# Designing a nanobody against a bacterial response regulator domain

How can a binder grip a surface where greasy side chains lie among charged groups and loop backbone? It must cover the nonpolar parts while giving a partner to any polar group it takes out of water. That is the problem posed by our target, a bacterial response regulatory domain-containing protein.

Target sequence: MDTCSMPNPILVNDDEPAILKLMARILSKNGHAVDTASNGEEGIKKIEANDYSLILTDIKMPGISGHQVFEHLRNKAKKATPVIGMSGTPWLLDQNNFDAVLQKPSSLKEMLHLIRQFTEK

Starting nanobody: QVQLVESGGGLVQAGGTLKLSCAASGSDFSRLKLAWYRQAPGKQRELVASISYVGWIQYADSVKGRFTISKDNAENTLYLRMNSLKPEDTAVYYCKANYGGGKEYSEYWGQGTQVTVSS

Here is the predicted structure of the unmutated complex.
């Protein structure tokens, strides 16, 4: 299979297996190549090894948080890949540098709309 | 290289209004994440407001409801409308830009514009 003309995948980073599985399924059915990471350490490892078109990361994860994944992406990996932070309590977030924040749960329509804005050229 | 030039600062009485502008050049403006920061004497530079290239907006708690960030992609200009100004808003205001998506991450800063709010 020739993949050189395909868009880079979306990385979904979340420590809840059910959320990860659901998001991967939805995005795949909507035409996106999807990679997953089950914690921040795995997320960082994948960010270093691969190029992604968009990263969706849970903000509140045990160990390495979504904020720390973002800081690694920008400051160590030096990548400008857009990052959507996911939070069950977005109103509690103070200042952040994510490119957008998605509330958990959100409607499928809202999520896909936001993702399209970041992945369309 | 992105170049950023702020304007619109000045002296205003408490309760007053100012509109800051940040003219950008040397980049595809529509692809920039843009922000206003400020630095008061003796304090660290702090975020005031930001707008992602898709229109996602964030404000510092201290300015919510009083300040409005906006941009005009046709004019390559970022704005900050500041209403109900307080002496605590006195600071040098800086424009910041960075690329989003597909490029190596780099930050660009303007030289700043002074805002002074008198009691």
């Amino acid at each position: 299979m020739d993949t050189c003309s395909m868009p880079n995948p979306i990385l979904v980073n979340d420590d809840e297996p059910a959320i990860l599985k659901l998001m991967a399924r939805i995005l795949s059915k909507n035409g996106h190549a999807v990679d997953t990471a089950s914690n921040g350490e795995e997320g960082i490892k994948k960010i270093e090894a691969n190029d992604y078109s968009l990263i969706l990361t849970d903000i509140k994860m045990p160990g390495i948080s979504g904020h720390q994944v973002f800081e690694h992406l920008r400051n160590k990996a030096k990548k400008a890949t857009p990052v959507i932070g996911m939070s069950g309590t977005p109103w509690l977030l103070d200042q952040n540098n994510f490119d957008a924040v998605l509330q958990k749960p959100s409607s499928l329509k809202e999520m896909l709309h936001l993702i399209r804005q970041f992945t369309e050229k | 290289q992105v170049q950023l030039v702020e304007s619109g600062g000045g002296l205003v009485q408490a309760g007053g209004t100012l509109k800051l502008s940040c003219a950008a050049s040397g980049s595809d403006f529509s692809r920039l994440k843009l922000a206003w920061y400020r630095q008061a004497p003796g304090k660290q530079r702090e975020l005031v407001a930001s707008i992602s290239y898709v229109g996602w907006i964030q404000y510092a708690d201290s300015v919510k409801g009083r300040f409005t960030i906006s941009k005009d992609n046709a004019e390559n200009t970022l704005y900050l409308r500041m209403n109900s100004l307080k002496p605590e808003d006195t600071a040098v205001y800086y424009c910041k830009a960075n690329y989003g998506g597909g490029k190596e991450y780099s930050e660009y800063w303007g030289q700043g514009t002074q805002v002074t709010v008198s009691s």

No binder here has been made or tested; all structures and binding effects are predictions. Numbering runs sequentially along each chain, without an antibody scheme. Mutations are always in the binder, and each trial is compared with the current lead, initially the starting nanobody.

## CDR2, CDR3 and the helix around F118

Trial 1. Would you estimate that Y53F with K103S improves, impairs or maintains binding?

Result: Likely impairs. In the lead, CDR2's Y53 rests against target F118, and CDR3's K103 makes a backbone hydrogen bond with target A80. Removing the hydroxyl and the charge leaves no reliable pose, although neither contact obviously needs them.

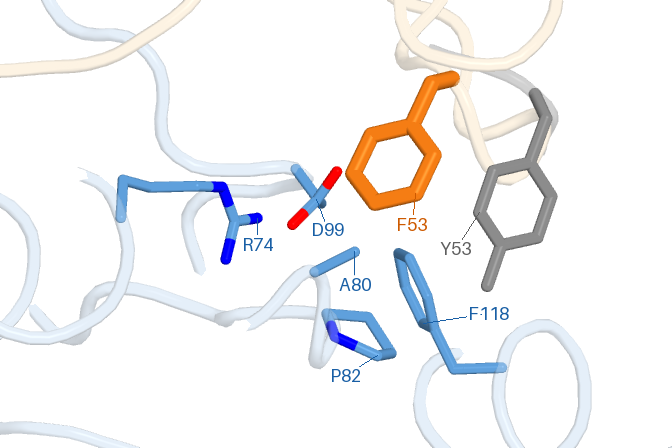
Y53F near target D99 and F118, with the old side chain gray, the new one orange and target residues blue. Here and below, any dashes link polar atoms that lie close in one sampled model; some don't hold up in repeat predictions, and the text doesn't count them.

Trial 2. Can you tell whether Y53I with Y105L improves or worsens binding?

Result: The prediction worsens. CDR3's Y105 lies against target R74, K78, K79 and A80, and hydrogen-bonds to K78 through the backbone. With both aromatic rings replaced by branched chains, the binder cannot be placed confidently. Either loss could be responsible.

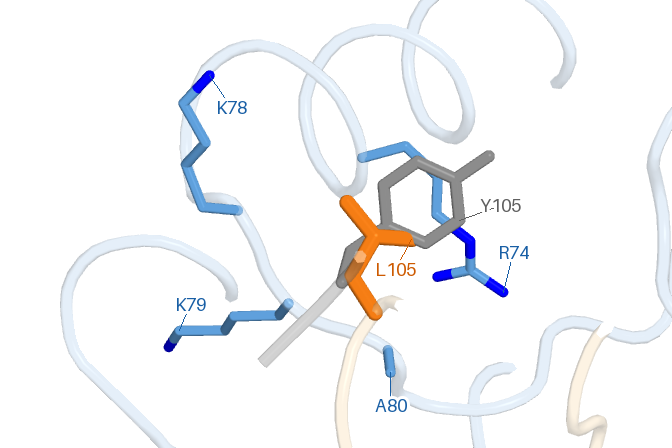
Y105L beside target R74, K78, K79 and A80.

Trial 3. What do you predict V54W with Q58H does to target engagement?

Result: Probably weaker engagement. In CDR2, V54 fits against target Q117 and F118, while Q58 hydrogen-bonds to target N96. The variant's pose is uncertain; tryptophan may crowd the helix, or histidine may miss glutamine's bonds.

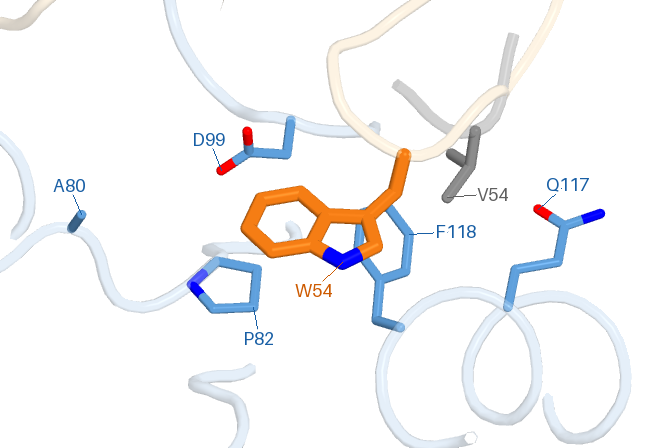
V54W near target Q117 and F118.

Trial 4. In which direction does S52T with G100I move binding?

Result: Upward: predicted binding improves, and both mutations enter the lead. S52 in CDR2 only grazes target D99, whereas threonine packs against it. G100 in CDR3 merely brushes target A80, whereas isoleucine reaches P82, D99 and F118. The added carbon plausibly fills empty space, though the credit cannot be divided.

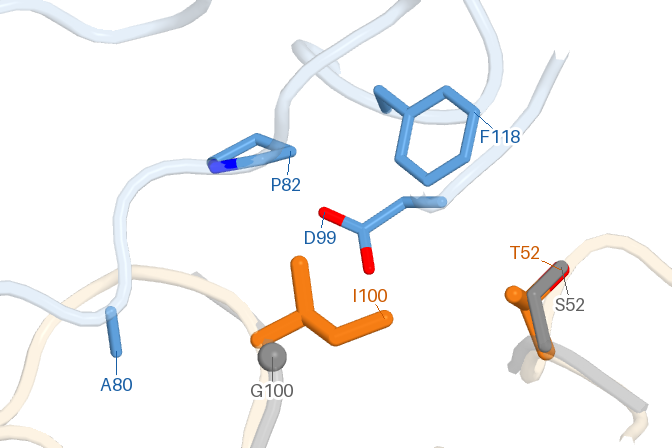
G100I and S52T with target A80, P82, D99 and F118.

## CDR3 and the loop around A80

Trial 5. Does binding drop with Y105K?

Result: Yes, it is predicted to drop sharply, with no dependable pose. The tyrosine ring lies among target R74, K78 and K79. Lysine gives up that flat surface and probably meets repulsion from these positive neighbors.

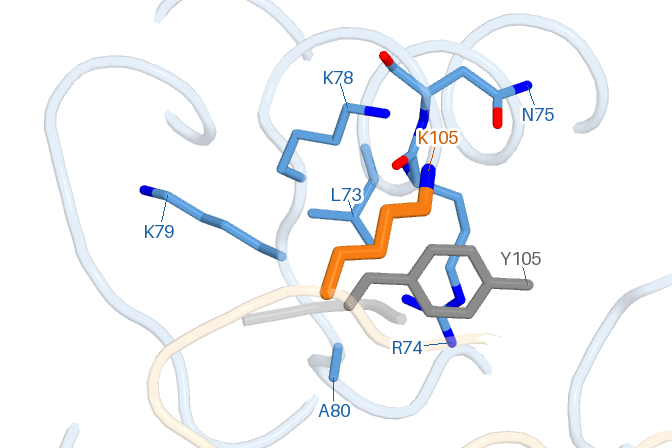
Y105K overlaid on the lead's pose, beside target R74, K78, K79 and A80.

Trial 6. Does E104Q improve, impair or maintain binding?

Result: Likely impairs, and greatly. CDR3's E104 has only glancing contact with target K78 and A80, yet its neutral counterpart yields no convincing complex. Direct contacts do not explain this; longer-range attraction to the basic loop might.

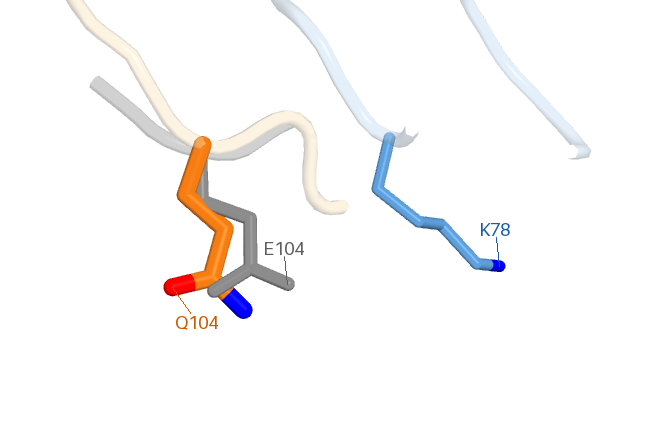
E104Q near target K78.

Trial 7. Will I100A with Y105R improve or worsen binding?

Result: Modelled binding is far worse, and the pose becomes unreliable. Alanine is too short to reproduce isoleucine's packing on target P82, D99 and F118, while arginine again brings positive charge to the basic loop. Both may contribute.

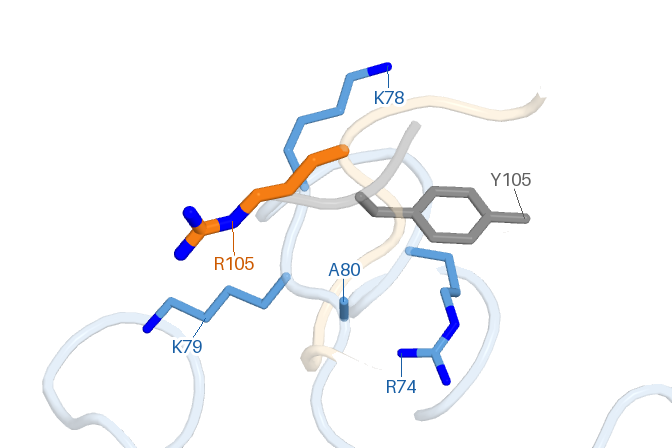
Y105R overlaid on the lead's pose, beside target R74, K78, K79 and A80.

Trial 8. What do T52S, Y53F and I100L together mean for engagement?

Result: Probably much weaker engagement. These mutations trim T52 where it meets target D99, remove the hydroxyl from Y53, now only skimming target Q117 and F118, and reshape the side chain against target P82. No trustworthy pose remains, and no single mutation can be blamed.

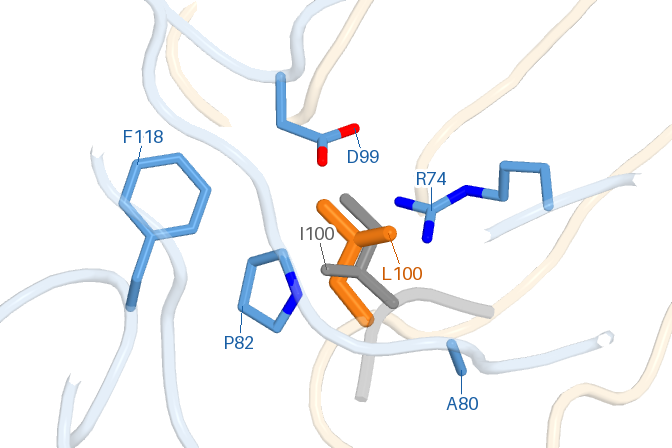
I100L near target P82, D99 and F118.

Trial 9. Which way does binding move with R31I and G101I?

Result: Steeply downward in the prediction. CDR1's R31 scarcely meets target E120 and K121, but CDR3's G101 pairs its backbone with target A80. The variant has no clear placement, perhaps because a branched side chain obstructs that close approach.

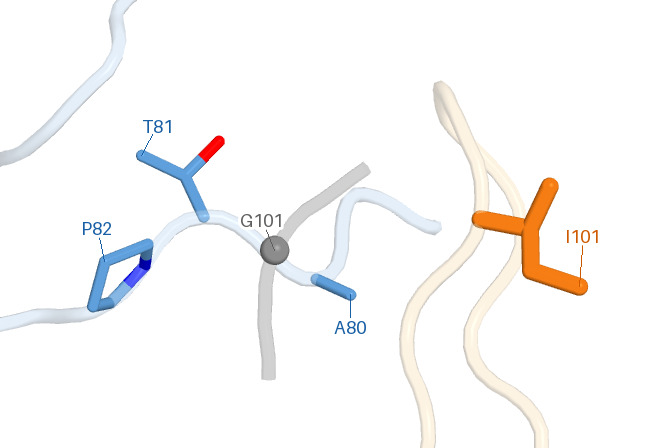
G101I overlaid on the lead's pose, near target A80, T81 and P82.

Trial 10. Does binding drop with T52H, G101K and K103A?

Result: Yes, a large drop is expected. Larger residues replace T52, against target D99, and G101, bonded to target A80; K103 loses a side chain that only brushes target K79 and A80. Crowding could explain the lack of a credible pose, but the causes remain mixed.

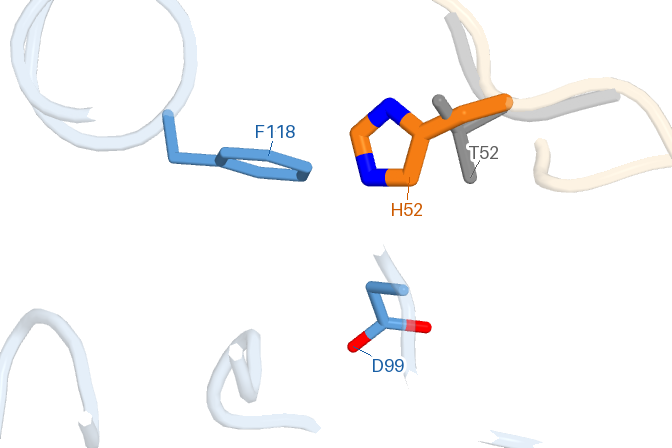
T52H overlaid on the lead's pose, near target D99 and F118.

## The surface around N96 and D99

Trial 11. Would you expect W56Y to improve, impair or maintain binding?

Result: Likely improves, so Y56 joins the lead. This CDR2 tyrosine keeps tryptophan's packing on target D99, A100 and V101 and adds a hydrogen bond to N96. A smaller ring with a polar tip seems to suit this mixed surface.

Other binder residues adjust: T52 bonds to the target's D99 backbone, Y53 packs on F118 and V54 on L114, while K33 loses its bond to the F98 backbone.

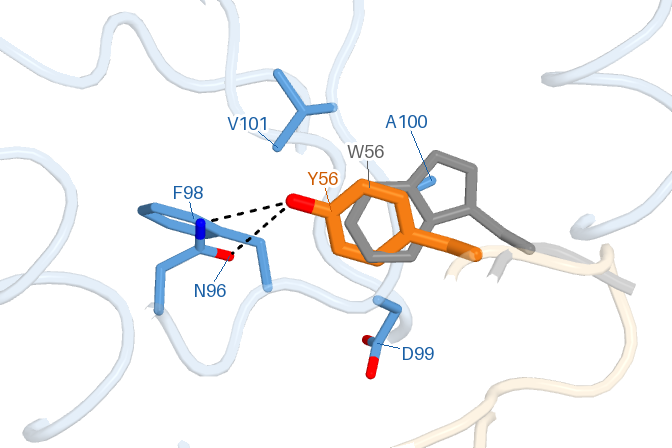
W56Y with target N96, D99, A100 and V101.

Trial 12. Is binding better or worse with Y99T and I100L?

Result: Predicted to be better, and both are kept. CDR3 position 99 only grazes target A80 with either residue. L100 retains target P82 and D99 but gives up F118, whose backbone now hydrogen-bonds to binder Y53. That bond may outweigh the lost packing.

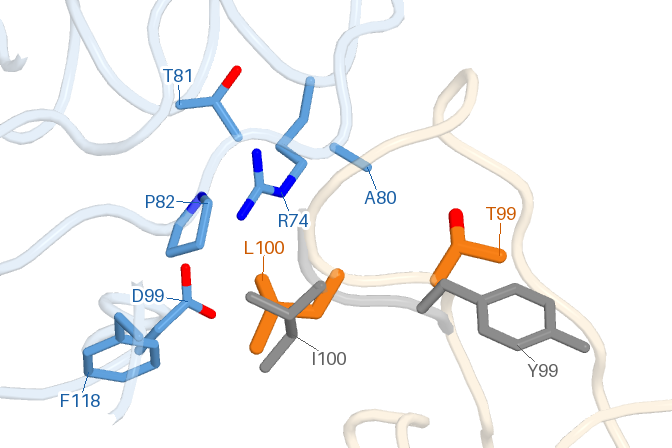
I100L and Y99T with target A80, P82, D99 and F118.

Trial 13. What follows for engagement from L100I alone?

Result: Probably weaker engagement, so leucine stays. Isoleucine regains target F118, but binder Y53 loses its bond to that residue's backbone. In this setting, the two contacts appear to compete.

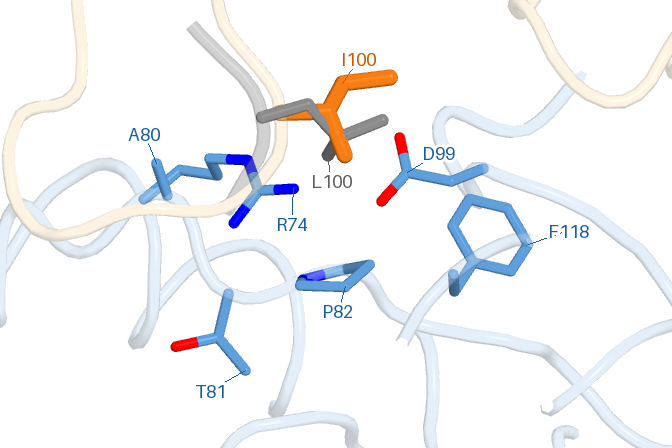
L100I beside target P82, D99 and F118.

Trial 14. In which direction, if any, does Q58L shift binding?

Result: No clear change is predicted, and the lead keeps glutamine. Leucine still packs on target N96 but cannot hydrogen-bond to it, and binder Y56 loses contact with target D99. Those interactions seem dispensable here.

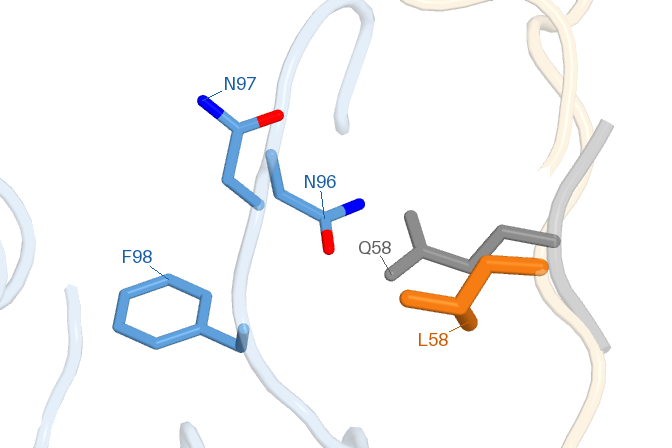
Q58L near target N96, N97 and F98.

Trial 15. Does binding drop when Q58L and L100I are combined?

Result: Yes, computed binding drops heavily. Position 58 again loses its bond to target N96, and I100 now touches only target P82, losing D99 without gaining F118. A mutation that looks neutral alone may leave less tolerance for another.

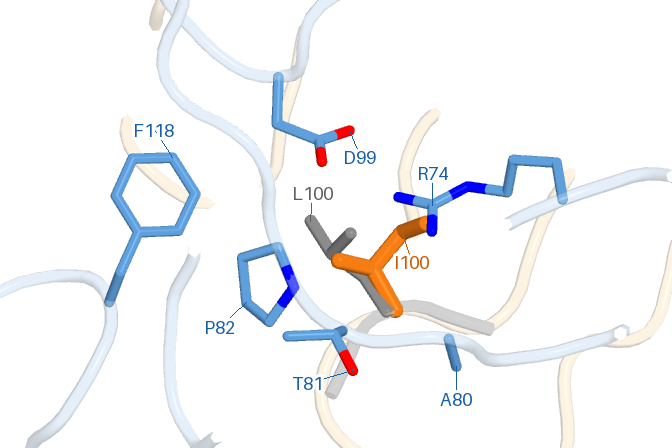
L100I near target P82, D99 and F118.

## Contacts across the three CDRs

Trial 16. Does K33R with T99V improve, impair or maintain binding?

Result: Likely impairs severely, leaving the pose unresolved. CDR1's K33 forms a salt bridge with target D99 and a hydrogen bond to the N97 backbone. Arginine keeps the charge but may not fit that geometry. Valine's share is unknown, though T99 hardly meets target A80.

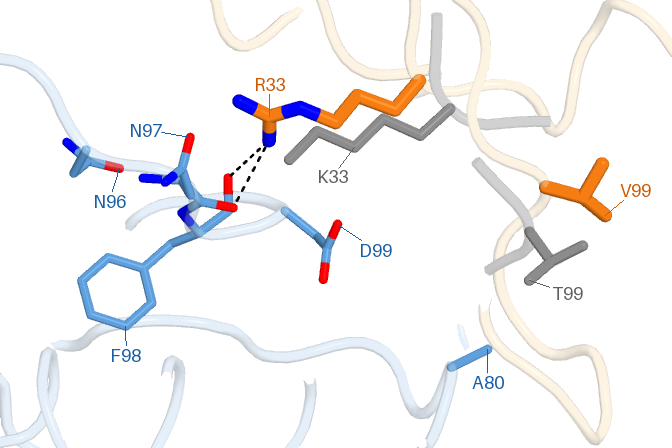
K33R and T99V with target A80, N97, F98 and D99.

Trial 17. Can you tell whether G101P improves or worsens binding?

Result: The prediction worsens greatly, without a confident pose. Proline lacks a backbone NH and restricts the loop's shape, either of which could disrupt the pairing that glycine makes with target A80.

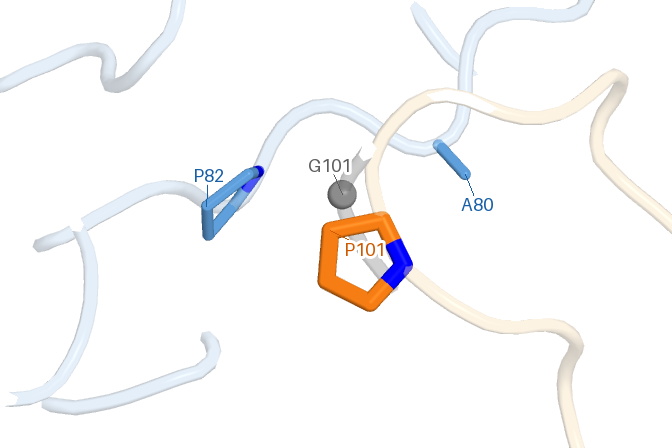
G101P near target A80 and P82.

Trial 18. What do you predict for engagement with Y53D, G55D and L100I?

Result: Probably much stronger engagement, and all three are kept. D53 trades tyrosine's contacts with target F118 for a salt bridge to K121. Position 55, in CDR2, makes no lasting contact before or after. I100 adds target F118 to P82 and D99.

Binder T52 also gains packing on target F118, V54 reaches K121 and framework L47 bonds through its backbone to Q95, while Y56 loses packing on V101. Isoleucine may work now because there is no Y53 bond to disturb, but no mutation's contribution is isolated.

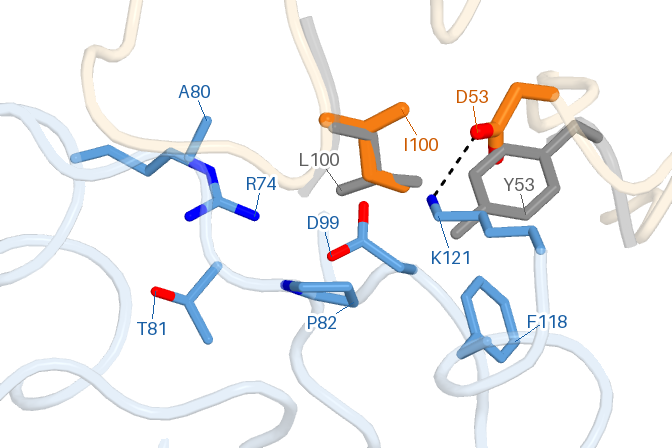
L100I and Y53D with target P82, D99, F118 and K121.

## The whole interface

This last variant is the best design, with a confidently modelled interface and far better predicted binding than the start. It carries S52T, Y53D, G55D, W56Y, Y99T and G100I.

Final sequence: QVQLVESGGGLVQAGGTLKLSCAASGSDFSRLKLAWYRQAPGKQRELVASITDVDYIQYADSVKGRFTISKDNAENTLYLRMNSLKPEDTAVYYCKANTIGGKEYSEYWGQGTQVTVSS

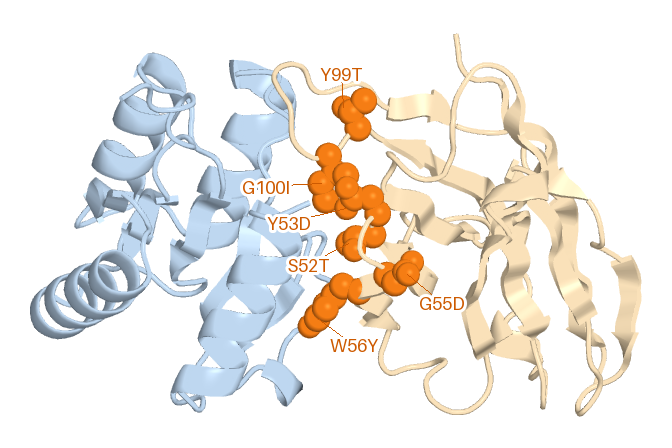
The final complex, with the target pale blue, the binder pale orange and side chains that differ from the start as orange spheres.

The predictions favor a branched nonpolar residue at binder position 100, against target P82 and D99: leucine alongside Y53, or isoleucine in the design with D53, where it also covers F118. Compact T52 and V54 pack around target F118, and acidic D53 pairs with K121. Tyrosine suits position 56, where it finally packs on target D99, A100, L114 and F118 and bonds to the V101 backbone.

Polar contacts complete the site. Binder K33 meets target D99 and the N97 and F98 backbones, while Y37, L47 and Q58 hydrogen-bond along the same loop. At the target's basic loop, the predictions favor glycine at binder position 101, an acid at 104 and an aromatic ring at 105. They disfavor proline at 101, neutralizing E104 and positive charge at 105, and, less certainly because other mutations came along, bulk at 52, 54 or 101 and arginine at 33.